Biochemist: The target is a Hymenoscyphus protein with an RlpA-like double-psi beta-barrel domain: MQFPECILATLALSLPLASAFSGKATFYEPNGLGSCGQQLTADSGTVALSRSHDGNCGRTVRVNLNGRSVTAKVADACSGCVSDGIDLTKSKFLELGGNTGTASLSVSWDFV

The starting binder is a nanobody: QVQLVETGGGSVQAGDSLTLSCAASERIFSIDTMGWYRQVPGKEREPVAALNLGWGTPNYADSVEGRFTISRDNAKNTMYLRMSSLKPEDTAVYYCAAIQHLGGGGRKIYWGQGTQVTVSS

In silico complex, binder last:
């Protein structure tokens, strides 16, 4: 039993890690200012989060789908993203395995 | 329909200050960002300042940082751009913008009509 594994000070020896968020990932092609003040393009490698995740500008998320994993920096807000939905810049959506004909992907993601 | 109206433009001398206002004609739903752009004739419209409406963090173009301040009066649904230490290079038409981001390519920018700022030496 690995006692020194990164278990928080609370002793539940197999404390579950915080669950990843689950949601729809869509893509967009920004051309201009994002909510975090960065100039954005389809190739910025960034993500927009819903209003329930406000205050996370500059943080990095890891997005997982079917054994693929990409990272993206939070640089925008998406008030139309439902709950834990995210809107990736096009380059990151393609990297994750989407294409321009794909309406959405069902992903898991979390802050890293 | 959202209508944005800029006011406060005018002619001033280098070193002067000027405050622009941007008022929305009706309540704006699902707006994520408000900001200011400017345009010199013959050039593309360039961003000047932005304010994240959820967190309230302002951001500025390098050319205006330290001189311009964006702010919002939530009670009045009005955004401001305080411009100090104005230079002739700040001469442009200034546009207010509101960005609605619905996801999945549903991103819309609402523009104001613009207000002229002229800075003479």
């Amino acid at each position: 039993m690995q006692f020194p594994e990164c278990i928080l000070a609370t002793l539940a020896l197999s404390l579950p890690l915080a669950s990843a968020f689950s949601g729809k990932a869509t893509f967009y092609e920004p051309n201009g200012l994002g909510s975090c003040g960065q100039q954005l393009t389809a190739d910025s490698g960034t993500v927009a989060l819903s209003r329930s995740h406000d205050g996370n500008c500059g943080r990095t998320v890891r997005v997982n789908l079917n054994g693929r994993s990409v990272t993206a920096k939070v640089a925008d807000a998406c008030s139309g993203c439902v709950s834990d939905g995210i809107d990736l810049t096009k380059s990151k959506f393609l990297e994750l395995g989407g294409n321009t004909g794909t309406a959405s992907l069902s992903v898991s993601w979390d802050f890293v | 329909q959202v209508q944005l109206v800029e006011t406060g433009g005018g002619s001033v001398q280098a070193g002067d200050s000027l405050t622009l206002s941007c008022a929305a004609s009706e309540r704006i739903f699902s707006i994520d960002t408000m900001g200011w752009y400017r345009q010199v004739p013959g050039k593309e419209r360039e961003p000047v300042a932005a304010l994240n409406l959820g967190w309230g963090t302002p951001n500025y173009a390098d050319s205006v940082e330290g001189r311009f301040t964006i702010s919002r009066d939530n009670a009045k649904n009005t955004m401001y751009l305080r411009m100090s230490s104005l230079k002739p290079e700040d001469t442009a038409v200034y546009y207010c913008a509101a960005i609605q981001h619905l996801g999945g390519g549903g991103r819309k920018i609402y523009w104001g009509q613009g207000t002229q700022v002229t800075v003479s030496s």

Where does it sit?

Structural biologist: Across target strands and loops, around T26 to Q39, R51 to C57, D76 to C81, and D87. The structures and effects on binding are all computational predictions, not measurements. Numbering is sequential along each chain. Replaced residues are the binder's, their contact partners the target's, and the template is the best design so far.

Biochemist: D32 in CDR1 salt-bridges R51, hydrogen-bonds to S79 and lies against A77. Evaluate D32L against the starting template.

Structural biologist: It probably underperforms by far. No reliable binding arrangement emerges; leucine may be too bulky or greasy for this polar spot.

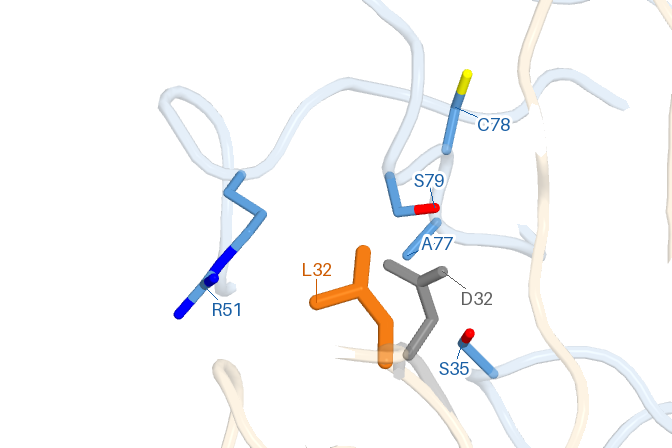
D32L near target R51, A77 and S79, with the old side chain gray, the new orange and target residues blue. Dashes in these pictures mark polar contacts in a single prediction; the description keeps to bonds found in a majority of the models.

Biochemist: S30's backbone hydrogen-bonds to S79, and L102 in CDR3 grazes C78, G80 and C81. Is S30I+D32L+L102Y stronger or weaker?

Structural biologist: Far weaker, by prediction, again without a dependable pose. D32L does that alone, so we learn little about the others.

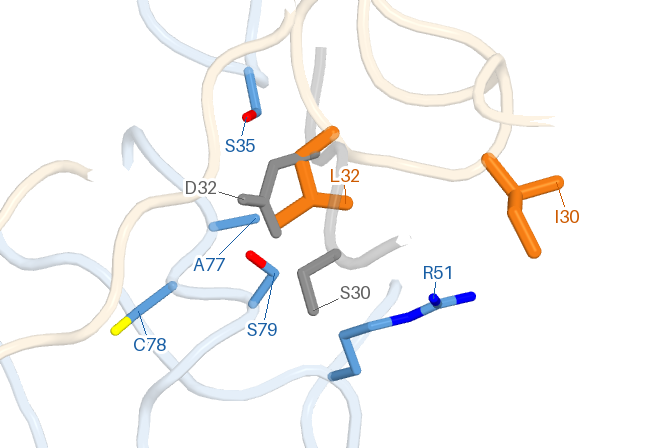
D32L and S30I near target R51 and S79.

Biochemist: R107 in CDR3 lies on Y28, salt-bridges D76 and hydrogen-bonds to L33's backbone. Does R107W weaken binding?

Structural biologist: No, it is predicted to strengthen it, and becomes the template. Tryptophan covers Y28, P30, N31 and G32. That broad ring contact apparently outweighs arginine's polar bonds.

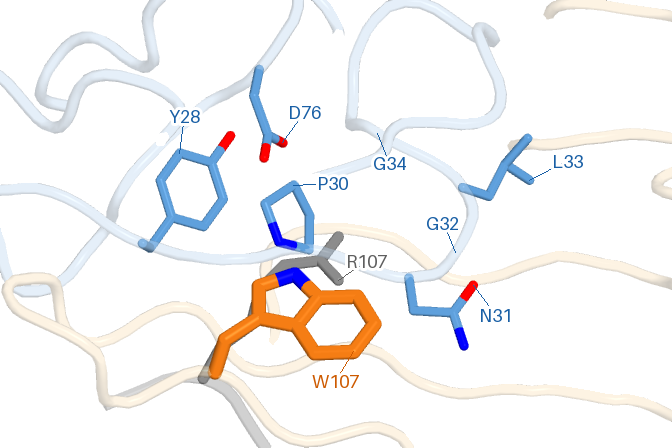
R107W near target Y28, P30 and D76.

Biochemist: T33 in CDR1 touches S35 and hydrogen-bonds to its backbone, while P58 in CDR2 has no lasting partner. Evaluate T33V+P58T+W107R.

Structural biologist: It probably underperforms the template. Valine keeps the S35 contact without the hydrogen bond, T58 stays unengaged, and arginine regains its bonds but abandons P30 to G32. Undoing the tryptophan likely contributes.

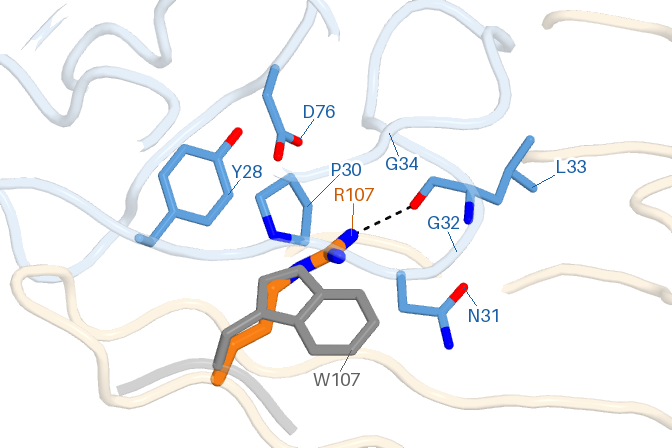
W107R near target Y28, P30 and D76.

Biochemist: In CDR3, L102 and G103 brush the C78 and C81 region, and G104's backbone hydrogen-bonds to T26 and D87. Which way does L102R+G103S+G104N go?

Structural biologist: Toward weaker predicted binding. R102 skims D87 and S103 bonds to G80's backbone, but N104 merely rests on T26. The turn may need glycine's flexibility to make its backbone bonds.

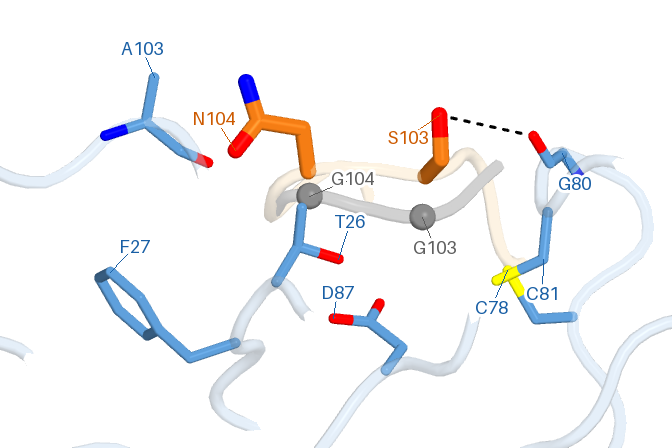
G103S and G104N near target T26, G80 and D87.

Biochemist: H101 in CDR3 contacts Y28 and C78, and hydrogen-bonds to D76, D87 and the A77, S79 and G80 backbone. With D32 still on R51, is D32N+H101N+G103N weaker?

Structural biologist: Yes, far weaker in the model. N32 shifts to S35 and A77, and N103 bonds to T26. N101 keeps backbone bonds but loses both aspartates, a plausible cost, though the R51 salt bridge goes too.

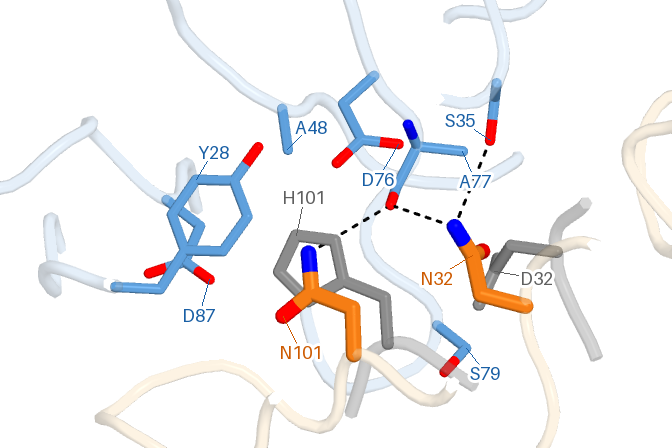
H101N and D32N near target D76, A77 and D87.

Biochemist: In CDR2, W55 now contacts D54 and C57, T57 has no regular partner, and N59 lies on C36 and G37. Evaluate W55Y+T57I+N59F.

Structural biologist: It probably outperforms the template by a wide margin, and takes its place. Y55 only grazes D54, I57 stays clear, and binder N52 gains a bond to R51. F59 covers C36 and G37, where a flat ring may suit the exposed backbone, but no replacement is isolated.

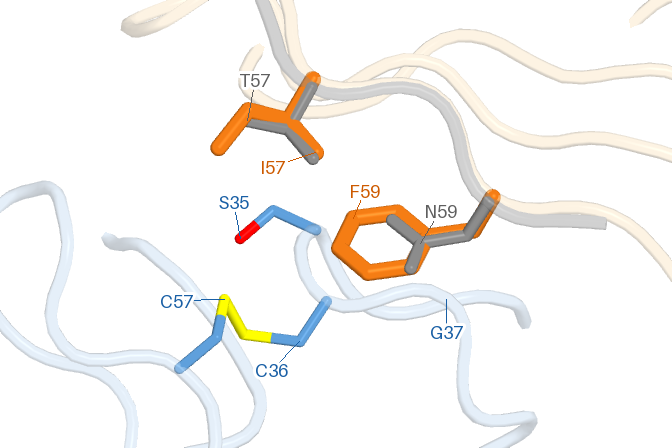
N59F and T57I near target C36 and G37.

Biochemist: D32 still holds R51 and S79, Y55 skims D54, and I99 in CDR3 brushes L33. Is D32T+Y55V+I99V stronger or weaker?

Structural biologist: Stronger, as predicted, so all three carry forward. T32 rests on A77 and S79, V55 settles against D54, and V99 still brushes L33. Binder H101 gains a bond to D76, and G104 one to T26. Credit is unclear, but the R51 salt bridge appears dispensable here.

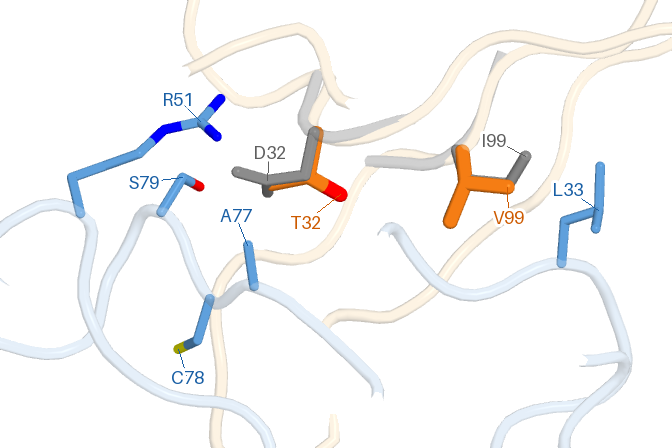
D32T and I99V near target L33, A77 and S79.

Biochemist: T33 lies against G34 and S35, G35 in CDR1 grazes L33, and L102 shares a backbone hydrogen bond with G80. Does T33R+G35Q+L102Y weaken binding?

Structural biologist: Yes, greatly, the prediction says, and no convincing complex forms. Larger side chains at 33 and 35 may crowd the target's L33 to S35 stretch.

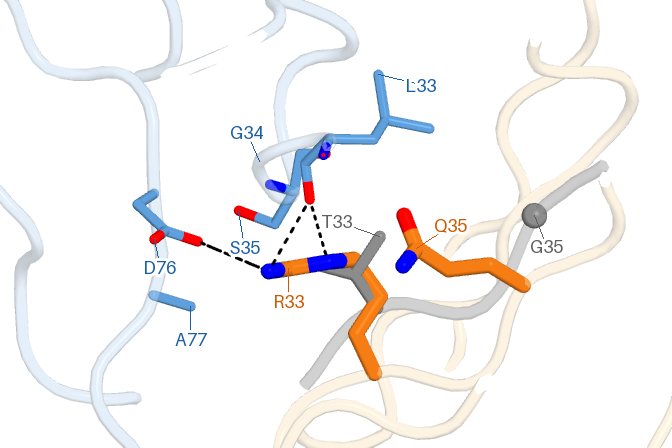
T33R and G35Q near target L33, G34 and S35.

Biochemist: T32 touches A77 and S79, F59 covers C36, G37 and C57, and W107 spans Y28 and P30 to G32. Evaluate T32D+F59N+W107R.

Structural biologist: It probably falls far short. The R51 and D76 salt bridges return and N59 bonds to C36's backbone, but these seem poor compensation for losing both aromatic rings.

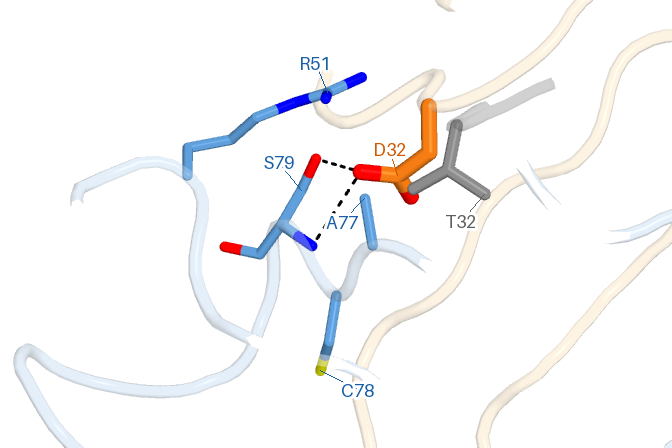
T32D near target R51, A77 and S79.

Biochemist: F29 in CDR1 lightly touches R51 and S79, V55 meets D54, and V99 brushes L33. Is F29D+V55W+V99A stronger or weaker?

Structural biologist: Weaker, computationally. D29 grazes S79, W55 moves onto G55, A99 still skims L33, and binder framework residue P47 loses L33. These small shifts identify no clear cause.

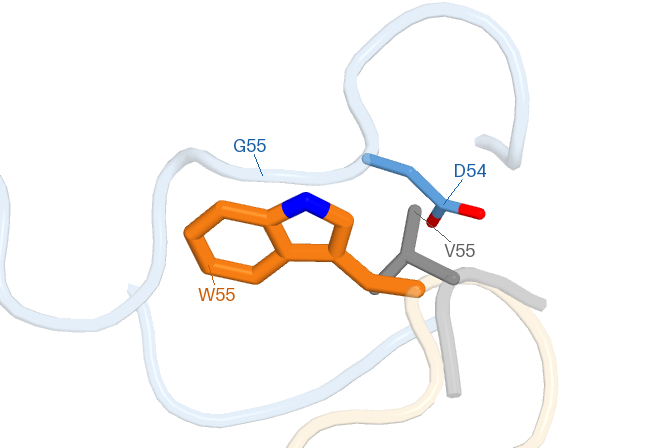
V55W near target D54 and G55.

Biochemist: H101 remains bonded to D76, D87, A77 and S79. Is H101W a weaker binder?

Structural biologist: Yes, predicted to be much weaker, with no trustworthy pose. Tryptophan is probably too large for this pocket and cannot bridge the aspartates, which asparagine also fails to do.

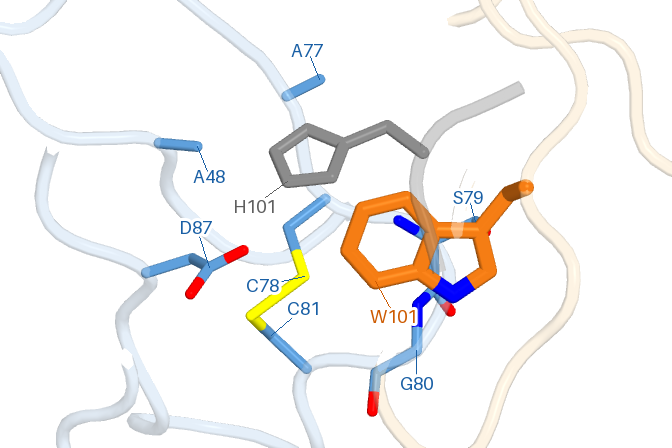
H101W laid onto the template's pose, near target A77, S79 and D87.

Biochemist: G105 in CDR3 makes a backbone hydrogen bond with F27's backbone. Evaluate G105S.

Structural biologist: It probably matches the template, which stays. Serine only grazes F27, and binder G104 loses its T26 bond, so those bonds seem to matter little.

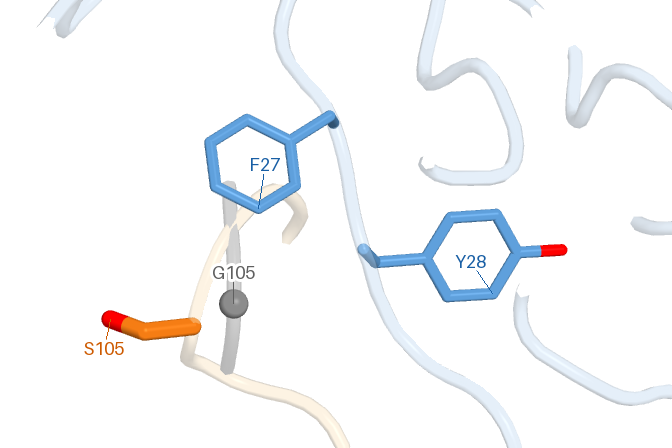
G105S near target F27 and Y28.

Biochemist: L102 holds G80 through its backbone. Is L102E stronger or weaker?

Structural biologist: Neither; predicted binding is about equal, and leucine stays. Glutamate keeps the same bond, presumably because it involves no side chain.

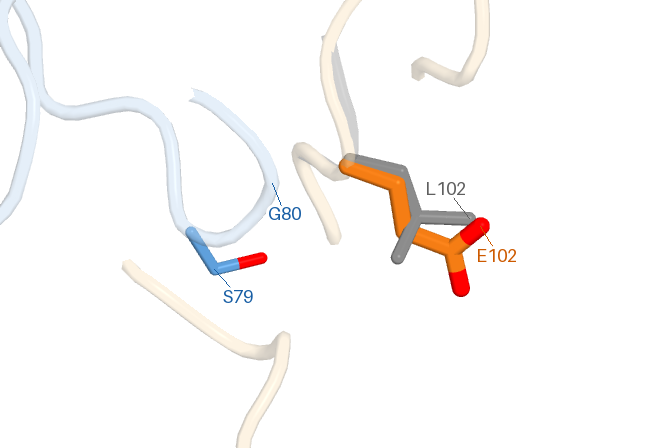
L102E near target S79 and G80.

Biochemist: G35 sits by L33, V55 on D54, and F59 over C36, G37 and C57. Does G35D+V55A+F59Y weaken binding?

Structural biologist: Yes, sharply in the model, which finds no secure placement. A charge beside greasy L33 is suspect, and both mutants enlarging position 35 lose the pose, though each carries other replacements.

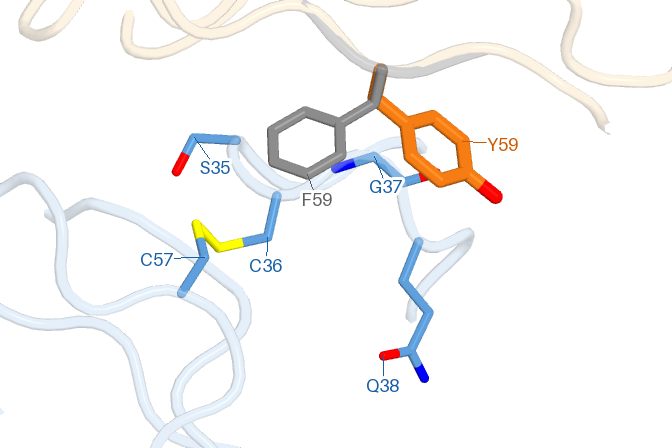
F59Y laid onto the template's pose, near target C36, G37 and C57.

Biochemist: S30 now just brushes S79, L102 bonds to G80, and W107 covers the Y28 patch. Evaluate S30G+L102I+W107V.

Structural biologist: It probably does far worse, and its pose is uncertain. Valine seems too small to cover that patch, although the other replacements could also disturb their loops.

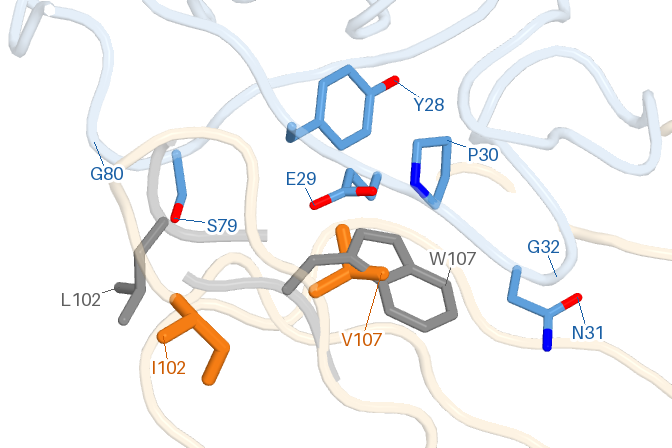
W107V and L102I laid onto the template's pose, near target Y28, P30 and G80.

Biochemist: With F59 on C36, G37 and C57, G105 on F27, and W107 on Y28 and P30 to G32, is F59N+G105S+W107Y stronger or weaker?

Structural biologist: Weaker, by prediction. N59 bonds to C36's backbone but loses C57, and S105 skims F27. Y107 keeps Y28 and P30 and bonds to N31's backbone, but misses G32. G105S alone is about neutral, so reduced coverage at 59, 107 or both is the likelier cause.

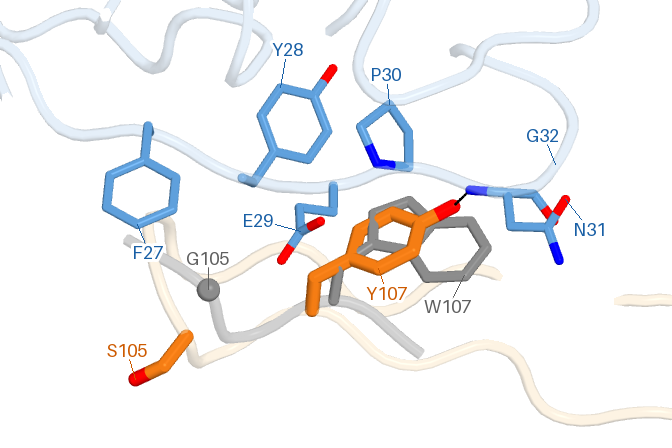
W107Y and G105S near target F27, Y28, P30 and N31.

Biochemist: Which design is best overall?

Structural biologist: The one carrying D32T+W55V+T57I+N59F+I99V+R107W, with a confidently modelled interface and far stronger predicted binding than the start: QVQLVETGGGSVQAGDSLTLSCAASERIFSITTMGWYRQVPGKEREPVAALNLGVGIPFYADSVEGRFTISRDNAKNTMYLRMSSLKPEDTAVYYCAAVQHLGGGGWKIYWGQGTQVTVSS

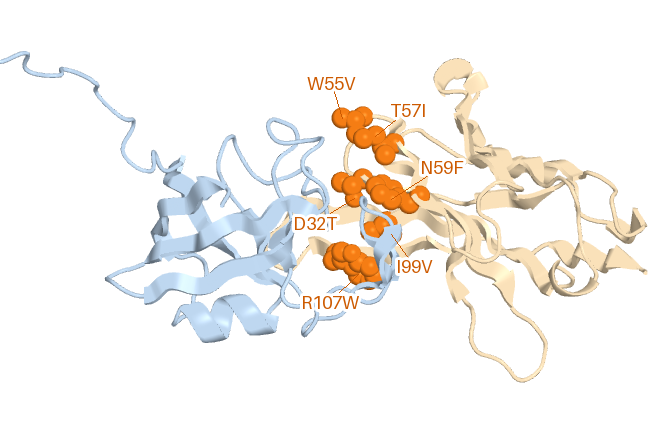
The final complex, with the target pale blue, the binder pale orange and changed side chains as orange spheres.

Biochemist: So what does this target want?

Structural biologist: The predictions favor histidine at binder position 101, between target D76 and D87, and tryptophan at 107, over Y28 and P30 to G32. With less certainty, they favor phenylalanine at 59 against C36, G37 and C57, threonines at 32 and 33 against A77, S79 and S35, valine at 55 by D54, and glycines at 35, 103 and 104. Binder Y37, P47 and A50 surround target L33, and N52 bonds to S35, though none of these is varied. Position 102 tolerates glutamate and 105 serine. The predictions argue against leucine at 32, tryptophan at 101, probably bulk or charge at 33 and 35, and trading aromatic coverage for salt bridges.